Nanobody design against ribonuclease E inhibitor RraB

An arginine on a β-strand, near a strongly acidic helix, was the most distinctive residue of the site on ribonuclease E inhibitor RraB. Nothing here was measured: all structures and effects on binding were predicted.

Target sequence: MDWVGMFVPRNPFKKPAPFESLNEPDEDDLERLAELREQGSRLHLPHPVRGFLVFDAETPARHAAEQLRKEAYRCTIRAAQDGSWTVTAIMQVVPTPGAIQKLREQLEQISASYQGSYRGWDAPVVY

Starting nanobody: QVQLQESGGGLVQAGGSLRLSCAASGHTFSIKAVGWFRQAPGKEREFVGAIRWFSGRTSYADSVKDRFTISRDNAKNTVYLEMNNLKPEDTAVYYCAAQVGFFRELKYKDFYAYWGQGTQVTVSS

Predicted complex (target, then binder):
């Protein structure tokens, strides 16, 4: 990401990486990680991290789940009370901030590809 | 496992203020967020606002932003909805609800596992 070195005011230079400076930590991710640590979770160990996706219909939910299974997620699919369809995608992950960010970004991309939305992640405490 | 009880509803004149309480009991250590929803006659239940139990971060529906404030007292396991500058369109039954899993989405009512019985708020013109 070097095209940005030109933003530097004088001689071409600083604040160079707007993507990096704009790529702030996600408040929800950090909050859940902090809560897990406060509850005694050993964050250096793998956790079964669960991501939640919601779709308007069954067919796109099943297509998204199929794609997620190719990415090593285990998926369950349920019809919700409001007629939407929920996919829960589960993967064993050591829950570093970076690993959670990658998981979230992947779930956001795949859900959007099938006209759904990513609704968050959780994990149990691991002692 | 979690029980929620709203209180503090009543009749108030437009422009007035009212504070609702949501008392939680049972396995309250499981609570990740508390949300407030409201339902006017003939309408669907709508999101009002929510508070993250651990951090205290709040989120509000646009229609109540700047007029309503959510706070918590963890020592009493109670969440408050402070409503100011009330308008007749705020008339509804107000419900508190609890998420016991951590979800990014605070507006999605299907992610709330426990619900109170509701308290009526009536705003007269």
């Amino acid at each position: 990401m070097d095209w940005v070195g030109m933003f530097v005011p004088r001689n071409p230079f600083k604040k160079p990486a707007p993507f990096e400076s704009l790529n702030e930590p996600d408040e929800d991710d950090l909050e859940r990680l902090a809560e897990l640590r406060e509850q005694g979770s050993r964050l250096h160990l793998p956790h079964p991290v669960r991501g939640f996706l919601v779709f308007d219909a069954e067919t796109p939910a099943r297509h998204a789940a199929e794609q997620l299974r190719k990415e090593a997620y285990r998926c369950t699919i349920r019809a919700a009370q409001d007629g939407s369809w929920t996919v829960t995608a589960i993967m064993q992950v050591v829950p570093t901030p970076g690993a959670i960010q990658k998981l979230r970004e992947q779930l956001e991309q795949i859900s959007a590809s099938y006209q759904g939305s990513y609704r968050g992640w959780d994990a149990p405490v691991v002692y | 496992q979690v029980q929620l009880q709203e209180s503090g509803g009543g009749l108030v004149q437009a422009g007035g203020s009212l504070r609702l309480s949501c008392a939680a009991s049972g396995h309250t250590f499981s609570i990740k967020a508390v949300g407030w929803f409201r339902q006017a006659p003939g309408k669907e239940r709508e999101f009002v606002g929510a508070i993250r139990w651990f951090s205290g971060r709040t989120s509000y529906a646009d229609s109540v932003k700047d007029r309503f404030t959510i706070s918590r007292d963890n020592a009493k396991n109670t969440v408050y909805l402070e409503m100011n500058n009330l308008k007749p369109e705020d008339t509804a039954v107000y419900y508190c609800a609890a998420q016991v899993g951590f979800f990014r989405e605070l507006k999605y009512k299907d992610f709330y596992a426990y619900w109170g019985q509701g308290t009526q708020v009536t705003v007269s013109s």

Numbering runs sequentially along each chain rather than following an antibody scheme. At the start, the binder's CDR2 faced the acidic helix, while CDR3 reached from that helix to the strand carrying target Arg119. Each mutant was built on and compared with the current lead, initially the starting nanobody. All mutations were in the binder.

Scoring Lys109Ala/Phe111Glu, in CDR3, suggested better binding, and this mutant became the current lead. Phe111 had rested against target Val54 and Arg119, whereas Glu111 formed a salt bridge with Arg119. Position 109 made no steady contact either way. The charge pairing was a plausible cause, although the mutations were not separated.

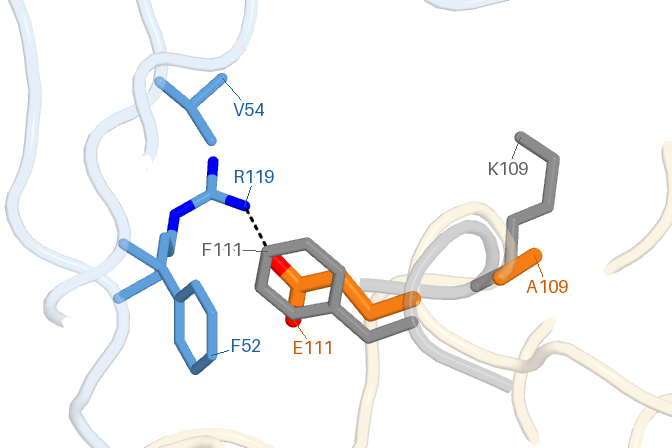
Lys109Ala/Phe111Glu with target Phe52, Val54 and Arg119; close-ups show old side chains in gray, new ones in orange and target residues in blue. In every panel, a dashed line is a polar contact in that particular model; the description keeps to bonds found in a majority of the models.

The predicted effect of Arg52Ser/Phe54Leu, in CDR2, was strongly negative. Arg52 had paired with target Asp28, and Phe54 had lain along Ala34, Glu35 and Glu38 of the helix. The mutant could not be placed reliably on the target, so the costs of losing the charge and the ring could not be told apart.

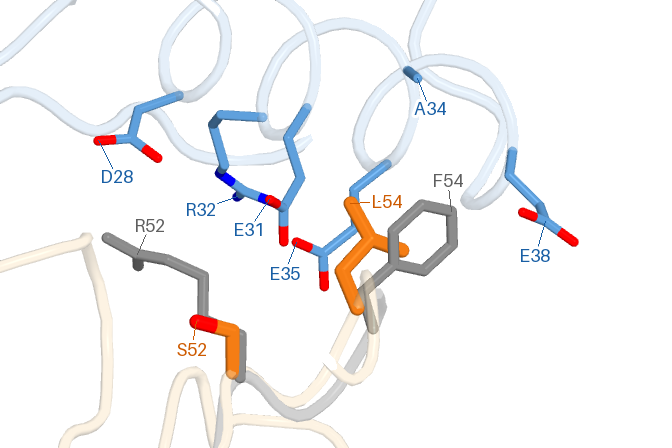
Arg52Ser/Phe54Leu, laid onto the earlier pose, with target Asp28, Glu31, Ala34, Glu35 and Glu38.

There was reason to expect that Asp110Thr, in CDR3, made binding stronger, and it was carried forward. Asp110 had sat against another carboxylate, target Asp82. Threonine kept the contact without the charge, probably relieving repulsion.

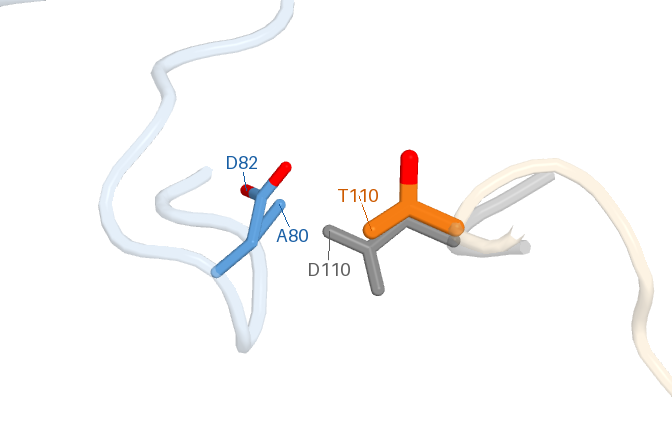
Asp110Thr with target Ala80 and Asp82.

With Arg104Lys/Leu106Phe, in CDR3, the modelled complex was likely tighter, and both mutations were kept. Lys104 gave up the arginine's salt bridges to target Asp26 and Asp28, but also its closeness to the target's own Arg104. It retained the backbone hydrogen bond to target Arg119 and touched Tyr118 through Gly120. Position 106 had no steady contact before or after, and the contacts did not clearly explain the gain.

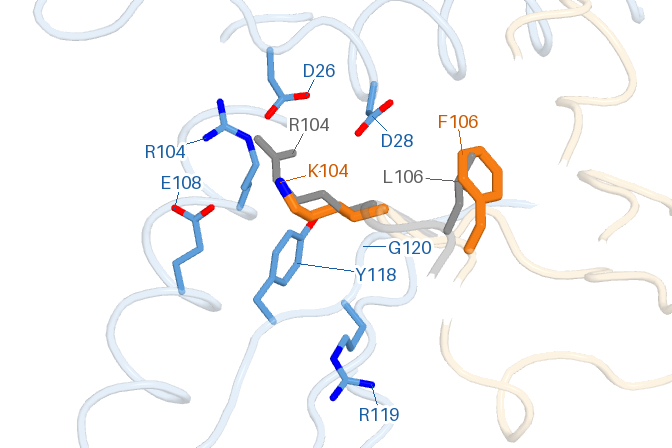
Arg104Lys/Leu106Phe with target Asp26, Asp28, Arg104, Tyr118, Arg119 and Gly120.

Scoring Arg52Glu suggested much poorer binding. In the current lead, Arg52 formed salt bridges with target Asp28 and Glu31. Glutamate lost both and put a negative charge beside Glu31, and binder Ser55 lost its hydrogen bond to that residue. The acidic helix appeared to need a positive partner here.

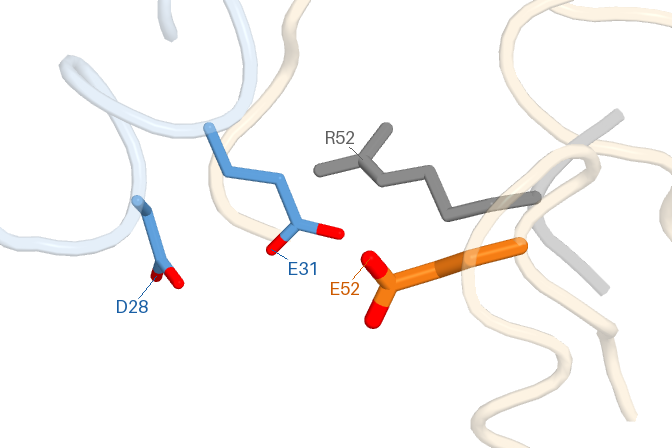
Arg52Glu with target Asp28 and Glu31.

The computed effect of Lys104Pro on binding was strongly negative, and no dependable pose emerged. Lys104 had been hydrogen bonded, backbone to backbone, with target Arg119. Proline lacks an amide hydrogen and restricts the backbone, so it may have disrupted this pairing as well as removing the long side chain.

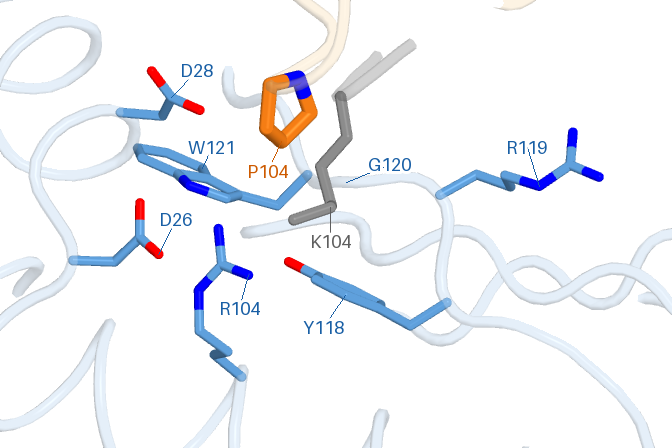
Lys104Pro with target Asp26, Asp28, Arg104 and Tyr118 through Trp121.

There was reason to expect stronger binding from Gly101Asn, in CDR3, and it joined the current lead. Glycine had only grazed target Arg50, Phe52 and Asp122. Asparagine hydrogen bonded to Arg50 and leaned on Phe52. Filling that space, or making the loop less flexible, may have helped.

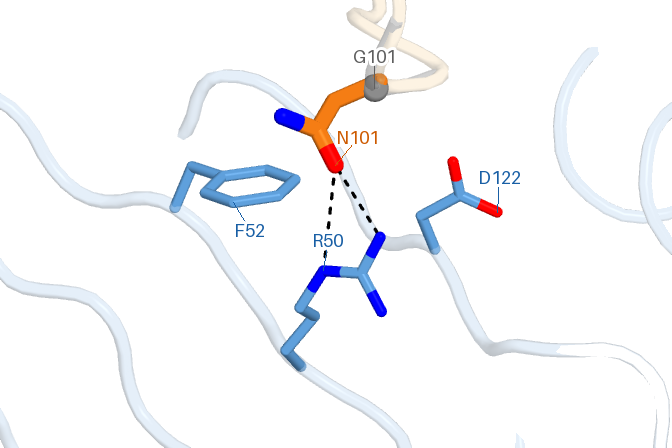
Gly101Asn with target Arg50, Phe52 and Asp122.

The complex bearing Glu111Ala was predicted to be looser than with the current lead. Glu111 had lain against target Arg119 and formed a salt bridge with it, while alanine made no lasting contact. This single change supported a real contribution from the glutamate.

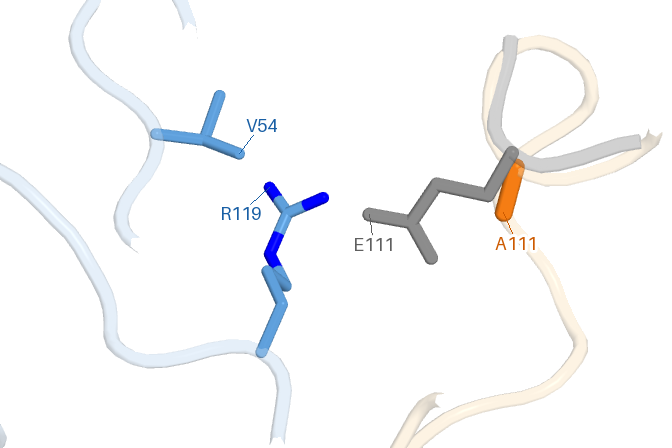
Glu111Ala with target Val54 and Arg119.

Scoring Ser55Thr, in CDR2, suggested essentially unchanged binding, so serine stayed. Both residues touched target Glu31 and hydrogen bonded to it. The extra methyl group seemed to add nothing.

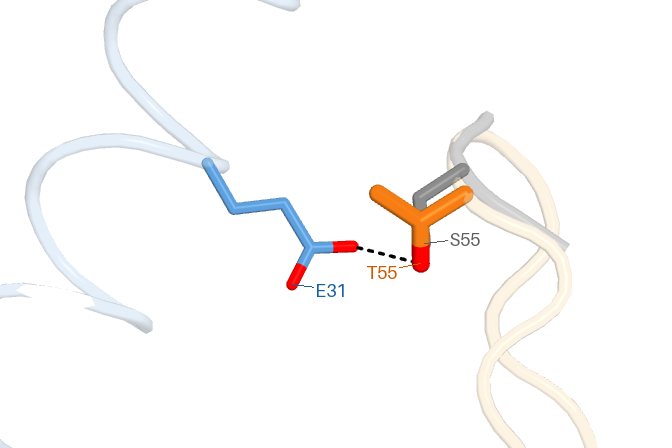
Ser55Thr with target Glu31.

The predicted effect of Phe103Lys, in CDR3, was strongly negative. Phe103 had nestled against target Phe52 and Arg119, and lysine kept only the Phe52 contact. A flat, neutral ring probably suited this spot between an aromatic and a basic residue better than a flexible cation did.

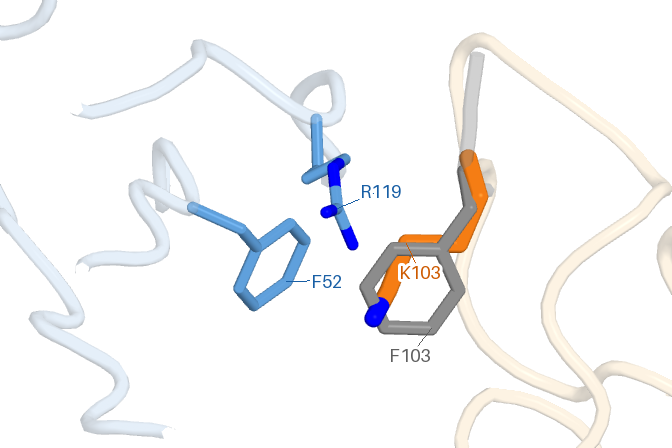
Phe103Lys with target Phe52 and Arg119.

There was reason to expect that Phe102His/Phe103Arg made binding much weaker. Phe102 had spanned target Asp28, Glu31, Arg32 and Asp122, with a backbone hydrogen bond to Asp122. His102 touched only Arg32, and Arg103, like lysine before it, lost target Arg119. Either mutation could have been responsible.

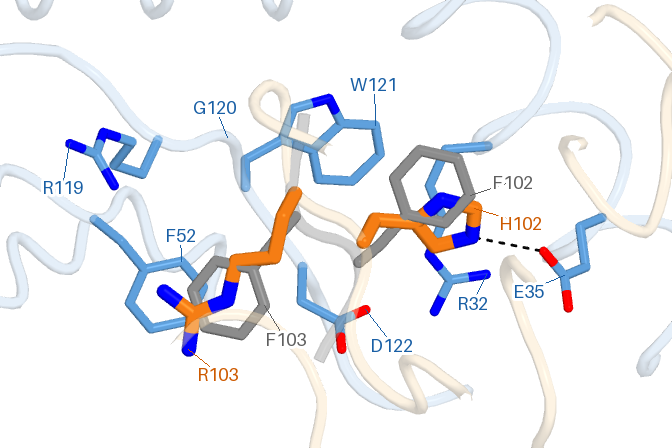
Phe102His/Phe103Arg with target Arg32, Glu35, Phe52 and Arg119 through Asp122.

With Trp53Thr/Lys104Arg, the modelled complex was likely tighter, and this mutant became the current lead. The restored arginine kept the backbone bond to target Arg119 and formed salt bridges with Asp26, Asp28 and Asp29, despite nearing the target's Arg104 again. Position 53, in CDR2, had no steady contact either way. Both directions of the arginine and lysine swap had now accompanied a predicted gain, each with a second mutation, so neither residue was shown to be superior.

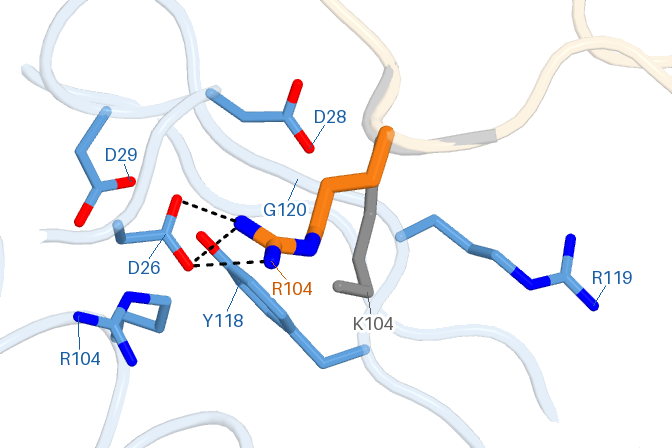
Lys104Arg with target Asp26, Asp28, Asp29, Arg104, Tyr118, Arg119 and Gly120.

Scoring Phe54Thr/Asn101Ser suggested poorer binding. Thr54 gained a hydrogen bond to target Glu31 and still touched Glu35, but no longer covered Ala34 or Glu38. Ser101 stayed against target Phe52 without bonding to Arg50. Reduced coverage of the helix was a plausible cause, though it was not isolated.

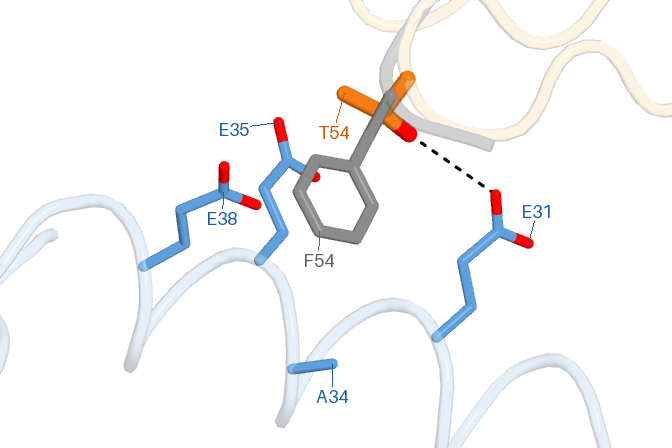
Phe54Thr with target Glu31, Ala34, Glu35 and Glu38.

The computed effect of Asn101Ala was about neutral, and asparagine was retained. Alanine lost the hydrogen bond to target Arg50 but still touched Phe52. That bond therefore seemed dispensable, and the earlier gain over glycine more likely reflected packing or loop stiffness.

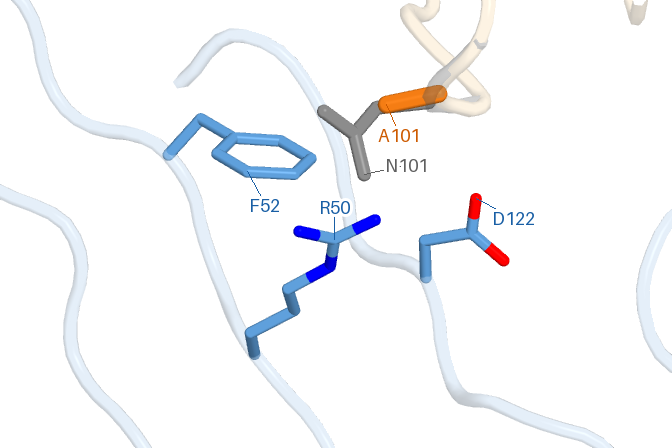
Asn101Ala with target Arg50, Phe52 and Asp122.

There was reason to expect much weaker binding from Asn101Ser/Phe102Leu. Here Ser101 preserved both of the asparagine's contacts. Leu102 held on to target Arg32 and Asp122, including the backbone bond, but lost Asp28 and Glu31. Since position 101 had tolerated alanine, the missing ring at 102 was the likelier cause.

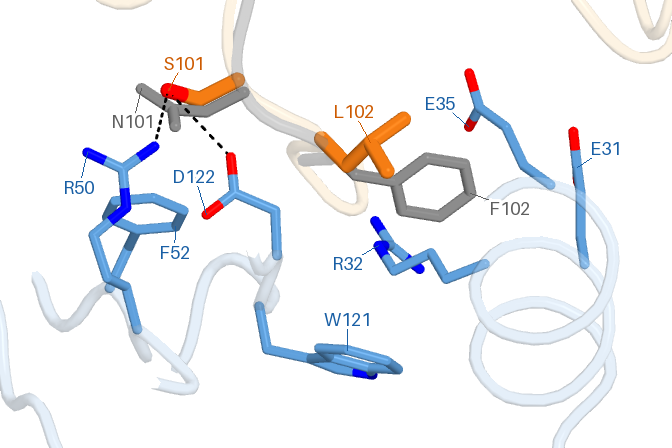
Asn101Ser/Phe102Leu with target Glu31, Arg32, Glu35, Arg50, Phe52, Trp121 and Asp122.

The complex bearing Phe102Leu/Phe103Tyr was predicted to be far looser, and the pose shifted. Leu102 again lost target Asp28 and Glu31, while Tyr103 kept Phe52 but lost Arg119. Both residues gained backbone hydrogen bonds to target Arg32, apparently without making up the loss. Tyrosine's own effect remained unknown.

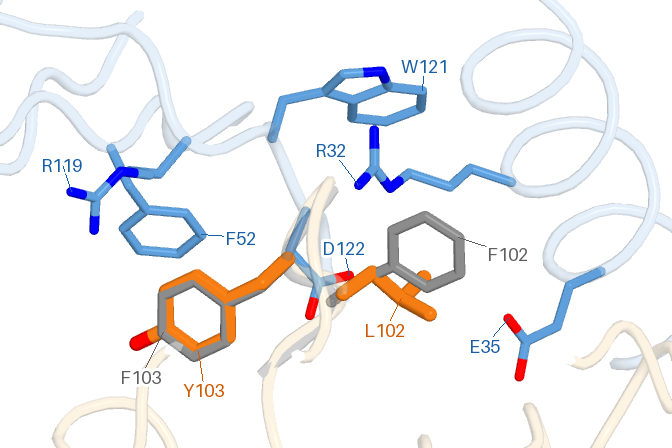
Phe102Leu/Phe103Tyr, with the old binder laid onto the new pose, beside target Arg32, Glu35, Phe52, Arg119, Trp121 and Asp122.

Scoring Phe102Tyr suggested little change in binding, and phenylalanine stayed. Tyrosine preserved all of its contacts and added hydrogen bonds to target Asp28 and Glu31. The six-membered ring seemed to matter most, and the new bonds may only have repaid the cost of taking a hydroxyl out of water.

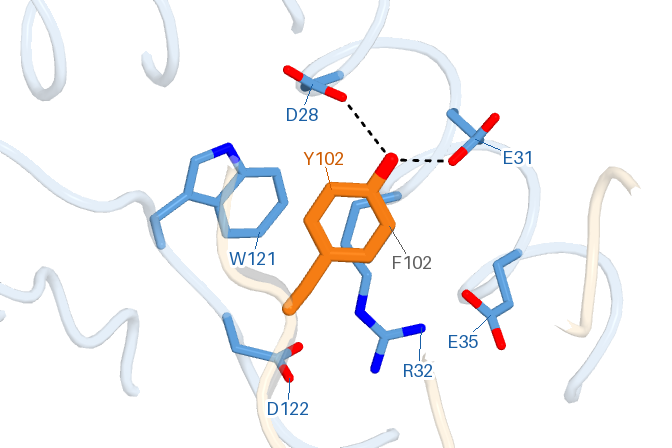
Phe102Tyr with target Asp28, Glu31, Arg32, Glu35, Trp121 and Asp122.

The predicted effect of Lys32Trp/Phe54Tyr was strongly negative. Lys32, in CDR1, had touched the like-charged target Arg32. Tryptophan removed that pairing and lay against Arg32 and Glu35, while Tyr54 kept target Glu35 and Glu38 but lost Ala34. Binder Phe102 also lost its packing with target Glu31 and Asp122, and binder Arg104 its salt bridge to Asp28. The added bulk may have displaced CDR3, though neither mutation was tested alone.

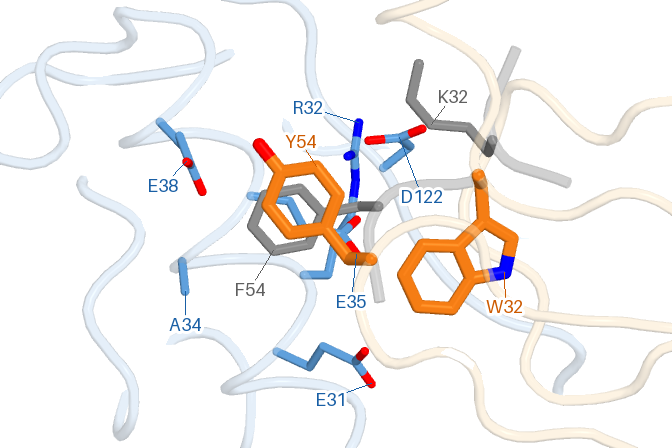
Lys32Trp/Phe54Tyr with target Glu31, Arg32, Ala34, Glu35, Glu38 and Asp122.

The best design overall was the lead established by Trp53Thr/Lys104Arg. It differed from the start by Trp53Thr/Gly101Asn/Leu106Phe/Lys109Ala/Asp110Thr/Phe111Glu, had a confidently modelled interface and was predicted to bind far better.

Final nanobody: QVQLQESGGGLVQAGGSLRLSCAASGHTFSIKAVGWFRQAPGKEREFVGAIRTFSGRTSYADSVKDRFTISRDNAKNTVYLEMNNLKPEDTAVYYCAAQVNFFREFKYATEYAYWGQGTQVTVSS

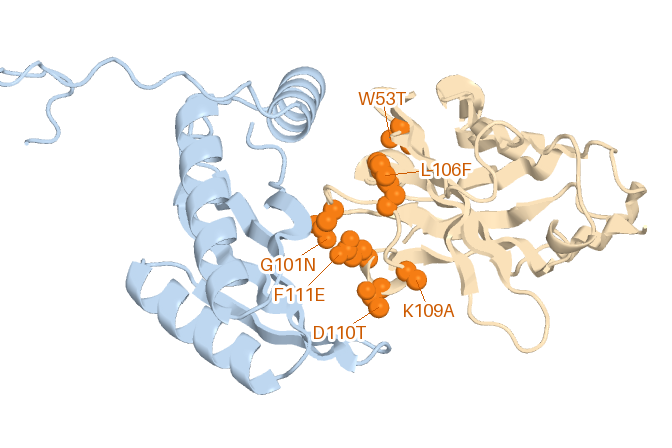
The final complex, with the target in pale blue, the binder in pale orange and side chains that differ from the start as orange spheres.

Against the target's acidic helix, the predictions favored arginine at binder position 52, supported by Arg57, with a small hydroxyl residue at 55 and phenylalanine at 54. In CDR3 they favored phenylalanine or tyrosine at 102, phenylalanine at 103, and arginine or lysine at 104, whose backbone paired with target Arg119. Glutamate at 111 suited that same arginine, neutral threonine at 110 suited target Asp82, and asparagine or alanine at 101 suited target Phe52.

The predictions argued against acidic residues at binder positions 52 and 110, a positive charge at 103, proline at 104 and alanine at 111. With less certainty, since these changes came only in pairs, they also disfavored leucine or histidine at 102, smaller residues at 54, and added bulk at 32 and 54 together.